# Editing an antibody against a Chlamydia anti-sigma factor antagonist

The binder, an antibody Fv, covers a mostly helical surface of an anti-sigma factor antagonist from Chlamydia, where hydrophobic side chains lie among lysines and arginines.

Target sequence: MEWIAREYKNIFIVSLKGDMDAVTVPALEEFLTKSIAKGRVNVLLNMEKVFYMSSAGLRTLLSLAKLTQNHNGKLCICCLRDEVADIIRIAGLDKVITIRKAEQESFSDF

Starting design: VH: QVQLVQSGAEVKKPGASVKVSCKAFGYTFDDYYIHWVRQAPGQGLEWVGWIFILLDSTNYAQKFQGRVTMTRDTSISTAYMELSRLRSDDTAVYYCAREKFFTQYIDIWGQGTMVTVSS VL: DIQMTQSPSSVSASVGDRVTIACRASESIRSNLNWYQQRPGKAPQLLIYAASNLYSGVPSRFSGSGSGTDFTLTINSLQPEDFATYYCQQSFSSRYTFGGGTKLEIK

Backbone model:
């Protein structure tokens, strides 16, 4: 799991690459937790290059959504591939986390 | 023992508001949606909405948009539903019910709260 | 919102009979369909989740089937305690909907 982070206005945009599973998510979670603690509380995850997600990945997204909320911020997701979107829909995560097709569509959610 | 205990019956006039409480016992409250479902006398079940306790996220049936507010107090494991601008066709038993996140089904229901709206 | 249509609205049957209740969704809900039993004066209780999975403690005479838009609940060898109203409910959409119910009465 690799990522590239950047800022746009008040949004911390993190473009993810690789699989989201129990092996890969701890490093991502640590990075985002530290970033949120430093005031980057509005987080947009671009998942265009995420090809697989396990239940551990889903719980990490939920934990990060709660963490941003505790800091008066928000977690949003964009650019899901169809296979990962199906996993998220089956689990019901899309009911509680804002998901958009593209980064530009996500900017008004913050 | 897992259970949901609701506040007592309410009698209201048209135009008033009602707030029903739902206290959870015996489980980790934060990991659940609380659904509100009503049943008018002699009628079927009608979904009103849900609140996801962990994130304080809500979703309401379209017919209740603008009239219903769902809240929670995690310190006392209690969810609330407030329905405003009441009218006679809001007369129903209001149930709260829980759904664990990831399961996509409702497993435990409260006893119901009768709300009667009459002039 | 997704409309859920149950049929029949009521059915009369005898103890020992096999009863089948249908539920149709207005669009595909995949397998996100639950069945509930409501006895008179009581809160509903979960029977079947995800179209075909029996909830814990529910007798094996209950079964569910279907996917997409067409679903059925089957009760084999009807017992006296099974006389109740049965509801289907979709959890595919973030806005849940119930079917109109099927009242099962003793003959």
């Amino acid at each position: 799991m690799e990522w590239i982070a950047r800022e746009y206005k008040n949004i911390f945009i993190v473009s993810l690459k690789g699989d989201m599973d129990a092996v890969t998510v701890p490093a991502l979670e640590e990075f985002l937790t530290k970033s949120i603690a430093k005031g980057r509380v509005n987080v947009l995850l671009n998942m265009e290059k995420v090809f697989y997600m396990s239940s551990a990945g889903l719980r990490t997204l939920l934990s990060l959504a709660k963490l941003t909320q505790n800091h008066n911020g928000k977690l949003c997701i964009c650019c899901l591939r169809d296979e990962v979107a199906d996993i998220i829909r089956i689990a019901g995560l899309d009911k509680v986390i804002t998901i958009r097709k593209a980064e530009q569509e996500s900017f008004s959610d913050f | 023992q897992v259970q949901l205990v609701q506040s007592g019956a309410e009698v209201k006039k048209p135009g008033a508001s009602v707030k029903v409480s739902c206290k959870a016992f015996g489980y980790t409250f934060d990991d659940y949606y609380i659904h509100w479902v009503r049943q008018a006398p002699g009628q079927g079940l009608e979904w009103v909405g849900w609140i996801f306790i962990l994130l304080d996220s809500t979703n309401y049936a379209q017919k209740f948009q603008g009239r219903v507010t769902m809240t929670r107090d995690t310190s006392i494991s209690t969810a609330y539903m407030e329905l405003s601008r009441l009218r006679s066709d809001d007369t129903a038993v209001y149930y709260c019910a829980r759904e664990k996140f990831f399961t996509q089904y409702i497993d435990i229901w409260g006893q119901g709260t009768m709300v009667t709206v009459s002039s | 919102d997704i409309q859920m249509t149950q049929s029949p609205s009521s059915v009369s049957a005898s103890v020992g009979d096999r009863v089948t209740i249908a539920c149709r969704a207005s669009e595909s809900i995949r397998s996100n369909l639950n069945w509930y039993q409501q006895r008179p004066g009581k809160a509903p209780q979960l029977l079947i989740y995800a179209a075909s999975n029996l909830y814990s403690g529910v007798p094996s005479r209950f079964s569910g089937s279907g996917s997409g838009t067409d679903f059925t609940l089957t009760i084999n060898s009807l017992q006296p305690e099974d006389f109740a109203t049965y509801y289907c409910q979709q959890s595919f959409s973030s806005r849940y909907t119930f079917g109109g119910g099927t009242k099962l009465e003793i003959k």

All structures and binding effects here are model predictions, not experimental findings. Residues are numbered sequentially along each chain, without an antibody numbering scheme. Each step edits the reference, meaning the best design so far, and is compared with it.

## Step 1: Heavy-chain Y33L

Would Y33L be expected to raise or lower binding to the target?

Result: Lower it sharply, most likely. Heavy-chain Tyr33, in CDR-H1, rests against the target's Val96. With leucine, the antibody cannot be placed reliably, so the new contacts are unknown. A shorter, branched side chain may be a poor substitute for the broad ring.

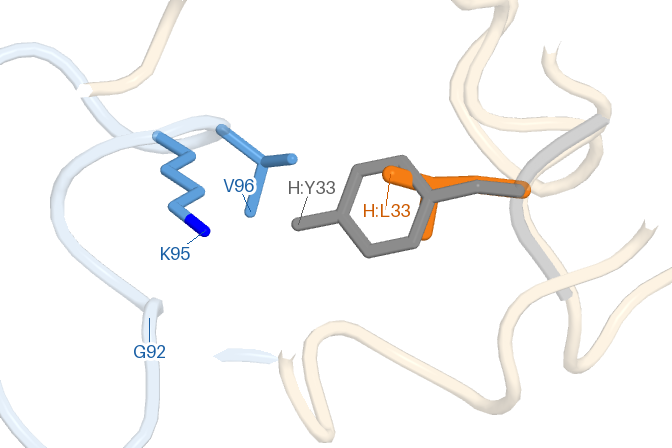
Heavy-chain Y33L overlaid on the reference pose, with the old side chain gray, the new one orange, and target Gly92, Lys95 and Val96 blue. Here and below, any dashes link polar atoms that lie close in one sampled model; the text goes by what most predictions agree on, which may be fewer bonds.

## Step 2: Heavy-chain F52Y

What verdict would you give F52Y for binding the target?

Result: Very unfavourable; predicted binding drops steeply. Heavy-chain Phe52, in CDR-H2, lies against the target's Leu62 and Val96. Tyrosine adds only a hydroxyl, yet no dependable complex emerges. Burying a polar group among hydrophobic side chains is a plausible cost.

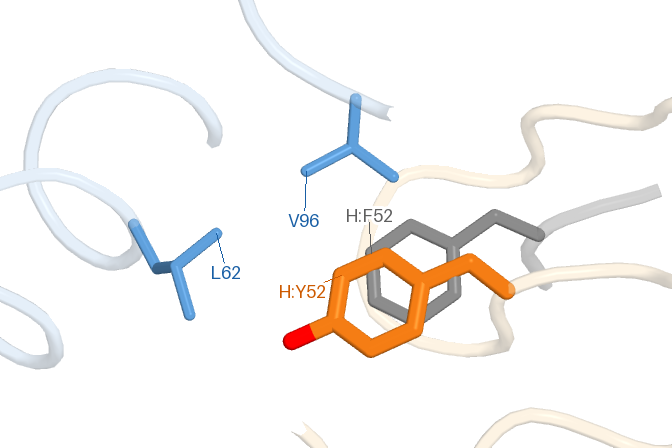
Heavy-chain F52Y with target Leu62 and Val96.

## Step 3: Heavy-chain F52V

Is the F52V variant predicted to gain or lose affinity for the target?

Result: It loses predicted affinity. Valine keeps phenylalanine's contact with target Val96 but no longer reaches Leu62, and heavy-chain Trp50 also parts from Val96. Some new packing on the target's Ala91 and Lys95 does not compensate, suggesting that this position needs reach as well as hydrophobicity.

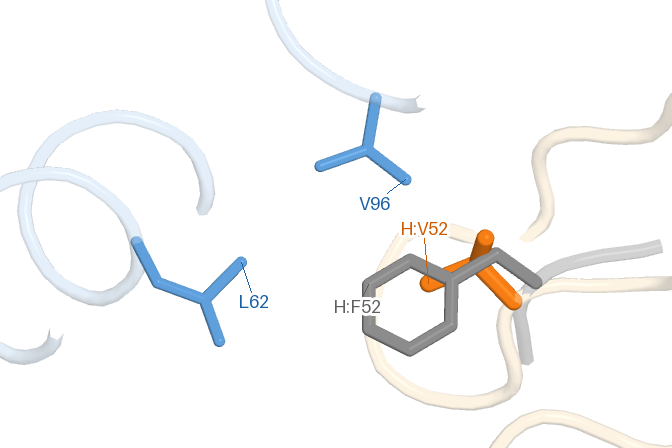
Heavy-chain F52V with target Leu62 and Val96.

## Step 4: Heavy-chain S57K

Would S57K leave the antibody binding any differently from the reference?

Result: Yes, more strongly, by prediction. Heavy-chain Ser57, in CDR-H2, only grazes the target's Val96, whereas lysine packs against it. The benefit probably comes from lysine's long hydrocarbon stem, as no salt bridge appears. S57K is carried forward in the new reference.

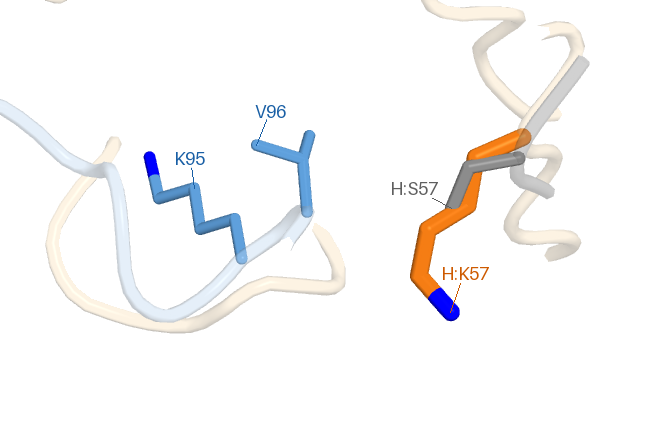
Heavy-chain S57K with target Lys95 and Val96.

## Step 5: Heavy-chain L55Y

Relative to the reference, is L55Y predicted to raise or lower binding?

Result: Lower it greatly, most likely. Heavy-chain Leu55, in CDR-H2, nestles among the target's Ala65, Lys66 and Val96, while its backbone hydrogen-bonds to Gln69. The tyrosine variant has no trustworthy modelled placement. Its rigid, polar-tipped ring may not fit the space that leucine occupies.

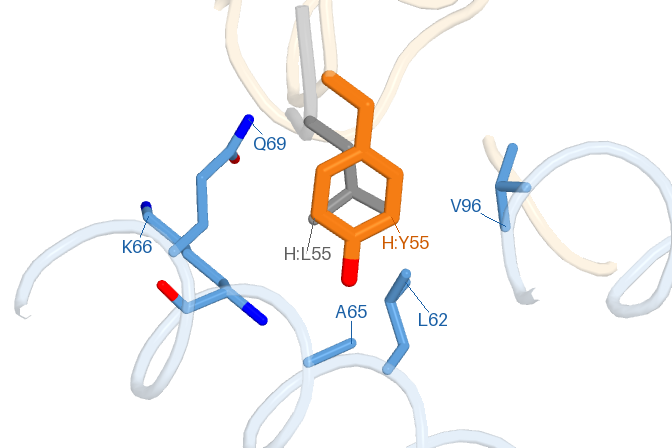
Heavy-chain L55Y with target Ala65, Lys66, Gln69 and Val96.

## Step 6: Light-chain S91E

What is the verdict on S91E?

Result: Unfavourable; computed binding goes down. Light-chain Ser91, in CDR-L3, hydrogen-bonds to the target's Lys95 through its backbone. Glutamate keeps that bond but gains no salt bridge, despite the positive charge nearby. The contacts do not explain the loss.

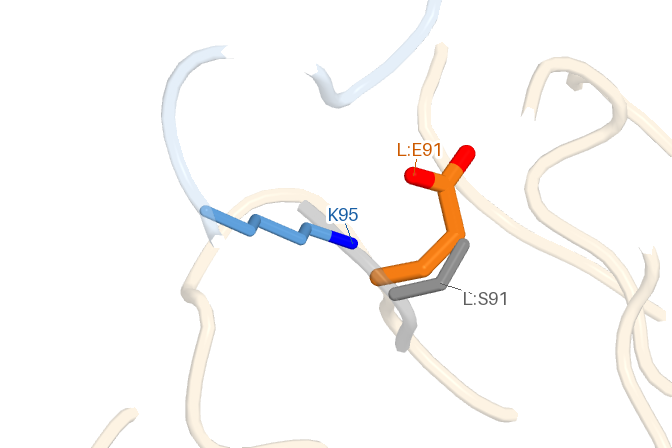
Light-chain S91E with target Lys95.

## Step 7: Light-chain R30S

Does the R30S variant gain or lose modelled affinity?

Result: Neither; predicted affinity is about the same. Light-chain Arg30, in CDR-L1, just brushes the target's Asp86, and serine makes no lasting contact. Elsewhere, heavy-chain Leu54 loses its packing against target Lys66. The arginine seems to contribute little in this design, and the reference stands.

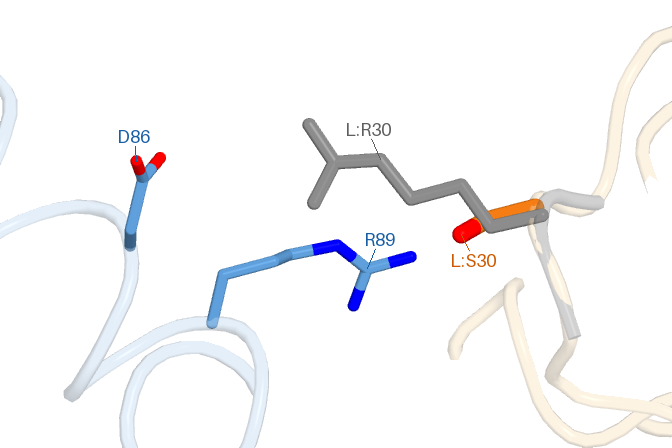
Light-chain R30S with target Asp86 and Arg89.

## Step 8: Light-chain N32L

Would N32L change how the antibody binds?

Result: Yes, it is expected to bind more strongly. Light-chain Asn32, in CDR-L1, has no consistent contact with the target, while leucine lightly touches the target's Ile90. A nonpolar neighbour may suit isoleucine better, though so faint a contact is a partial explanation at most. N32L joins heavy-chain S57K in the reference.

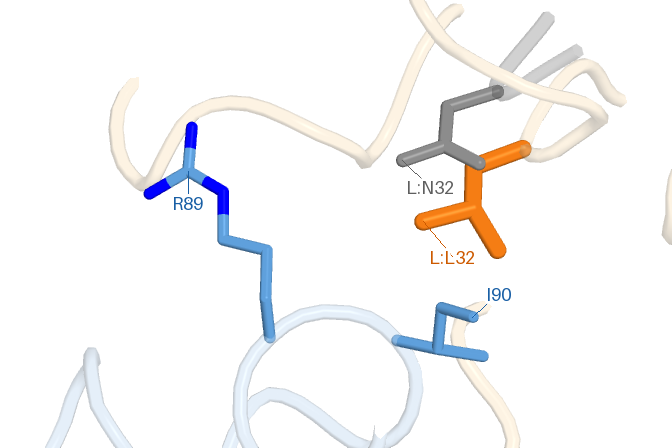
Light-chain N32L with target Arg89 and Ile90.

## Step 9: Heavy-chain Q104M

Would Q104M be expected to raise or lower binding?

Result: Lower it, most likely. Heavy-chain Gln104, in CDR-H3, hydrogen-bonds to the target's Lys95 and to the backbone of Ile90. Methionine trades those bonds for packing against Gly92 and Lys95. The side chains are similar in size, so the polar amide is probably what matters.

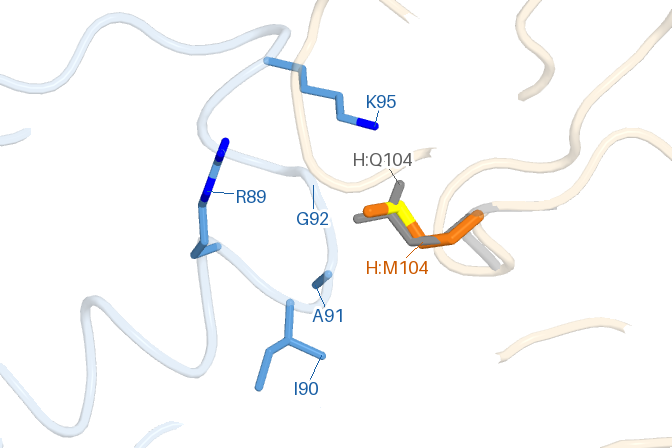
Heavy-chain Q104M with target Ile90, Gly92 and Lys95.

## Step 10: Heavy-chain L55H

How would you judge L55H for binding?

Result: Very unfavourable; modelled binding falls far. Histidine keeps the backbone bond to target Gln69 and the contact with Val96, but loses leucine's packing against Ala65 and Lys66. Elsewhere, light-chain Phe92 loses its backbone bond to target Arg89, and heavy-chain Arg72 no longer sits near the like-charged Lys66. As with tyrosine, a polar ring seems ill suited here.

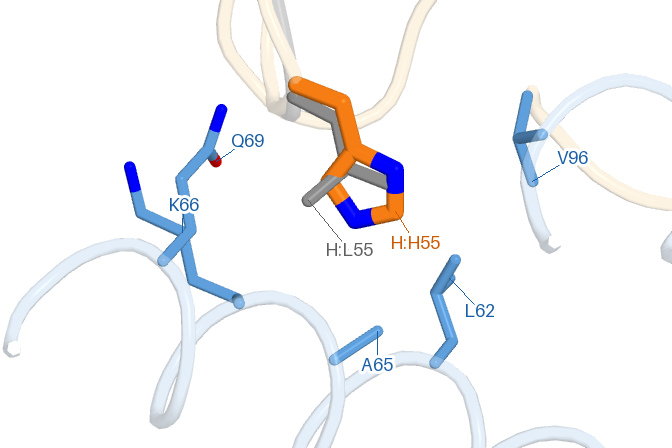
Heavy-chain L55H with target Ala65, Lys66, Gln69 and Val96.

## Step 11: Heavy-chain Q104K

Is computed affinity gained or lost with Q104K?

Result: A great deal of predicted affinity is lost. Lysine still bonds to the backbone of target Ile90, and packing around that residue increases. However, glutamine's hydrogen bond to target Lys95 gives way to neighbouring positive charges, which probably repel. Heavy-chain Tyr33 also leaves target Val96, and light-chain Ser91 and Phe92 lose their backbone bonds to the target.

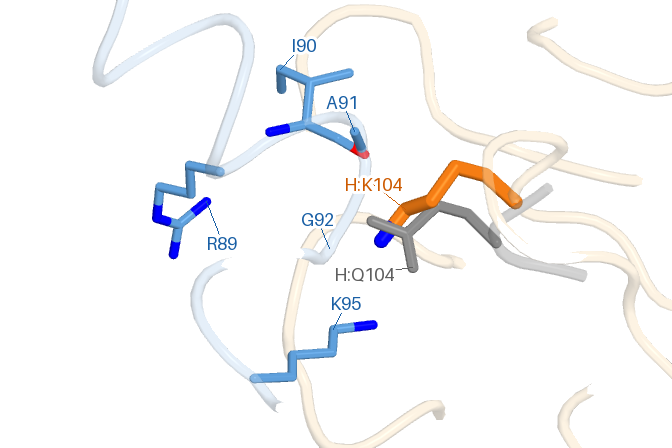
Heavy-chain Q104K with target Arg89, Ile90 and Lys95.

## Step 12: Light-chain Y96D

Would the Y96D variant bind any differently from the reference?

Result: No, essentially no differently in the prediction. Light-chain Tyr96, in CDR-L3, hydrogen-bonds to the target's Lys95, which aspartate scarcely reaches. The backbone bond from light-chain Phe92 to target Arg89 also disappears. Either these bonds matter little or attraction between aspartate and lysine offsets their loss. The reference keeps tyrosine.

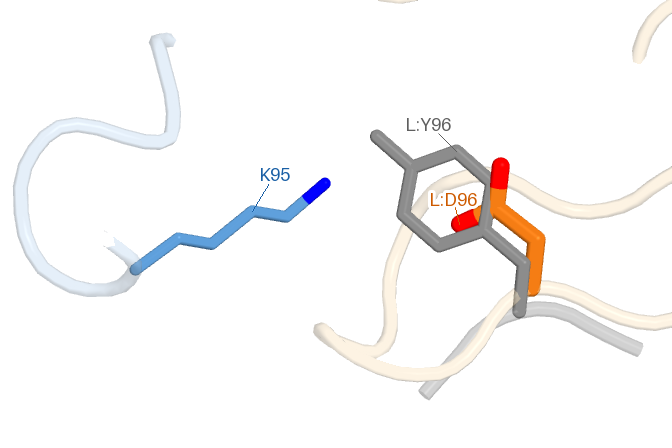
Light-chain Y96D with target Lys95.

## Step 13: Heavy-chain L55M

Is L55M expected to raise or lower binding?

Result: Neither; it would likely leave predicted binding about unchanged. Methionine preserves leucine's packing against the target's Ala65 and Lys66 and the backbone bond to Gln69, while leaning on Gln69 instead of Val96. A flexible, nonpolar chain apparently fits where the rings do not. Leucine stays in the reference.

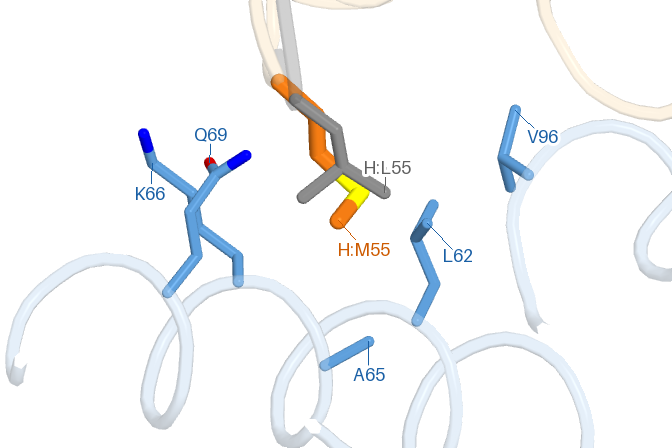
Heavy-chain L55M with target Ala65, Lys66, Gln69 and Val96.

## Step 14: Heavy-chain F102G

What verdict does F102G earn?

Result: Neutral; predicted binding is roughly flat. Heavy-chain Phe102, in CDR-H3, lies across the target's Leu58, Arg59 and Ala91. Glycine gives up that packing but forms a hydrogen bond between its own backbone and that of Ala91. This bond, perhaps allowed by glycine's flexibility, may balance the missing ring. The edit is not kept.

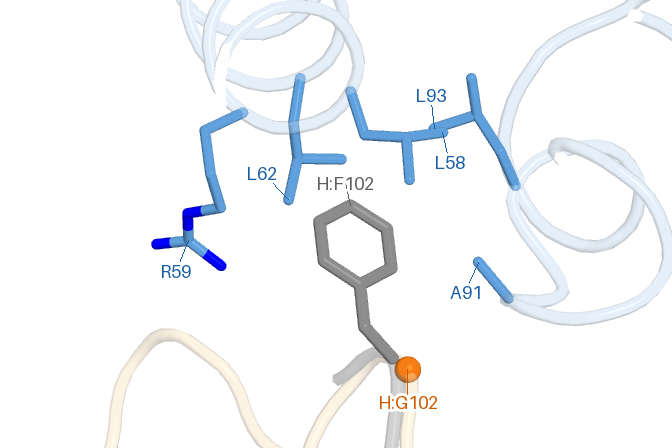
Heavy-chain F102G with target Leu58, Arg59 and Ala91.

## Step 15: Heavy-chain W50Q

Is the W50Q variant expected to gain or lose affinity?

Result: It loses computed affinity. In the reference, heavy-chain Trp50 of CDR-H2 presses against the target's Lys95, which glutamine hardly meets. The broad indole ring probably gives the lysine's stem a surface that a smaller, polar side chain cannot supply.

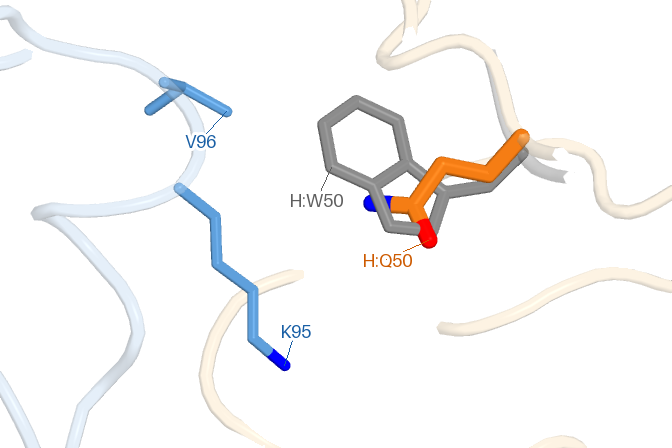
Heavy-chain W50Q with target Lys95 and Val96.

## Step 16: Light-chain F92R

Would F92R make any difference to binding?

Result: Yes, predicted binding is weaker. Light-chain Phe92, in CDR-L3, sits against the target's Arg89 and hydrogen-bonds to it through the backbone. Arginine loses both interactions and brings its own positive charge close to Arg89. Repulsion and lost packing may each contribute.

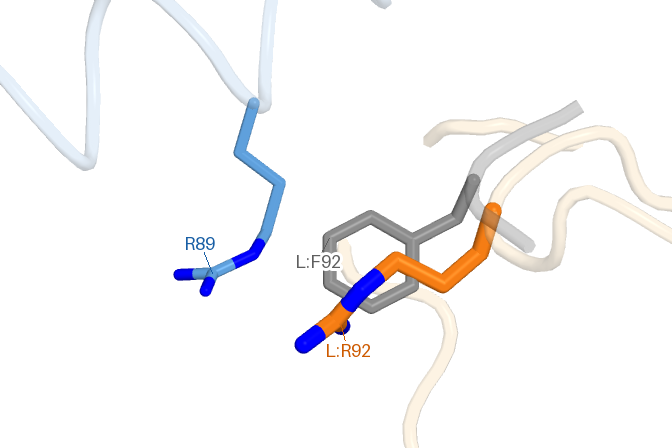
Light-chain F92R with target Arg89.

## Step 17: Heavy-chain F101V

Relative to the reference, would F101V be expected to raise or lower binding?

Result: Raise it, most likely. Heavy-chain Phe101, in CDR-H3, contacts the target's Leu62, and valine does the same, so this contact does not explain the gain. The smaller side chain might simply sit more easily in the loop. F101V is carried into the reference.

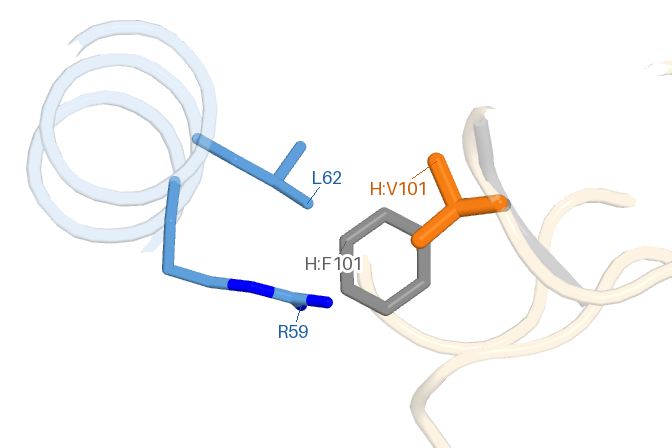
Heavy-chain F101V with target Arg59 and Leu62.

## Step 18: Heavy-chain F52W

What verdict would you give F52W?

Result: Very unfavourable; expected binding goes far down. Heavy-chain Phe52 spans the target's Leu62 and Val96, but with tryptophan the arrangement of the complex becomes uncertain. The larger ring may be too bulky. Together with the tyrosine and valine variants, this suggests a site closely matched to phenylalanine.

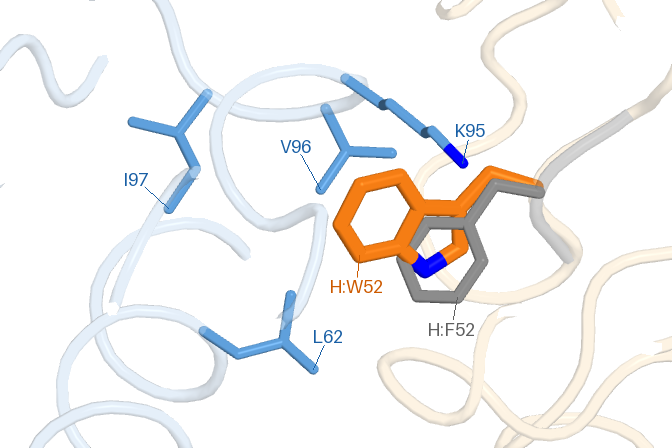
Heavy-chain F52W overlaid on the reference pose, with target Leu62, Lys95, Val96 and Ile97.

## Which design ranks highest?

The best design combines heavy-chain S57K/F101V with light-chain N32L and is predicted to bind far better than the start. Its confidently modelled interface also has salt bridges from heavy-chain Asp31 to target Arg59 and from light-chain Arg30 to target Asp86, neither of which can be credited to a single edit.

Final design: VH: QVQLVQSGAEVKKPGASVKVSCKAFGYTFDDYYIHWVRQAPGQGLEWVGWIFILLDKTNYAQKFQGRVTMTRDTSISTAYMELSRLRSDDTAVYYCAREKVFTQYIDIWGQGTMVTVSS VL: DIQMTQSPSSVSASVGDRVTIACRASESIRSLLNWYQQRPGKAPQLLIYAASNLYSGVPSRFSGSGSGTDFTLTINSLQPEDFATYYCQQSFSSRYTFGGGTKLEIK

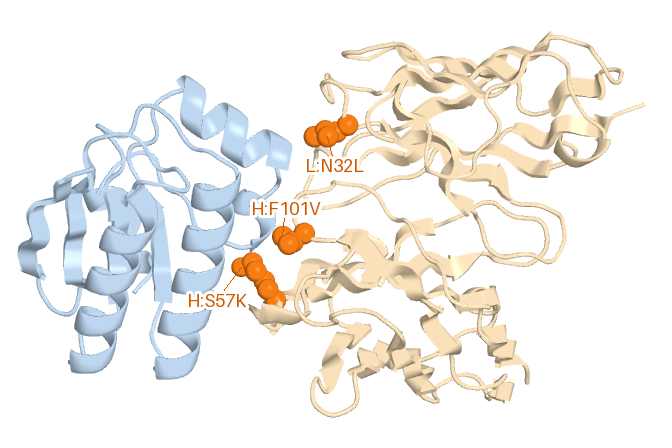
The whole final complex, with the target pale blue, the binder pale orange and the side chains that differ from the start as orange spheres.

## What does this target want from a binder?

The predictions favour closely fitted, nonpolar cover over the target's Leu62, Ala65 and Val96. On the heavy chain, that means tyrosine at 33, phenylalanine at 52 and leucine or methionine at 55. Lysine is preferred to serine at 57, and valine to phenylalanine at 101. Leucine is also favoured at light-chain 32, near target Ile90.

Around the target's positive charges, they favour uncharged partners: heavy-chain Trp50 and the hydrogen-bonding Gln104 at Lys95, and light-chain Phe92 at Arg89. Heavy-chain 102 and light-chain 30 and 96 appear more forgiving, each on the evidence of one substitution.

The changes to avoid are altering the size or polarity of heavy-chain 52, putting polar rings at heavy-chain 55, and adding positive charge at heavy-chain 104 or light-chain 92. Opposite charge alone is not enough either, since neither acidic residue tried near target Lys95 improves predicted binding.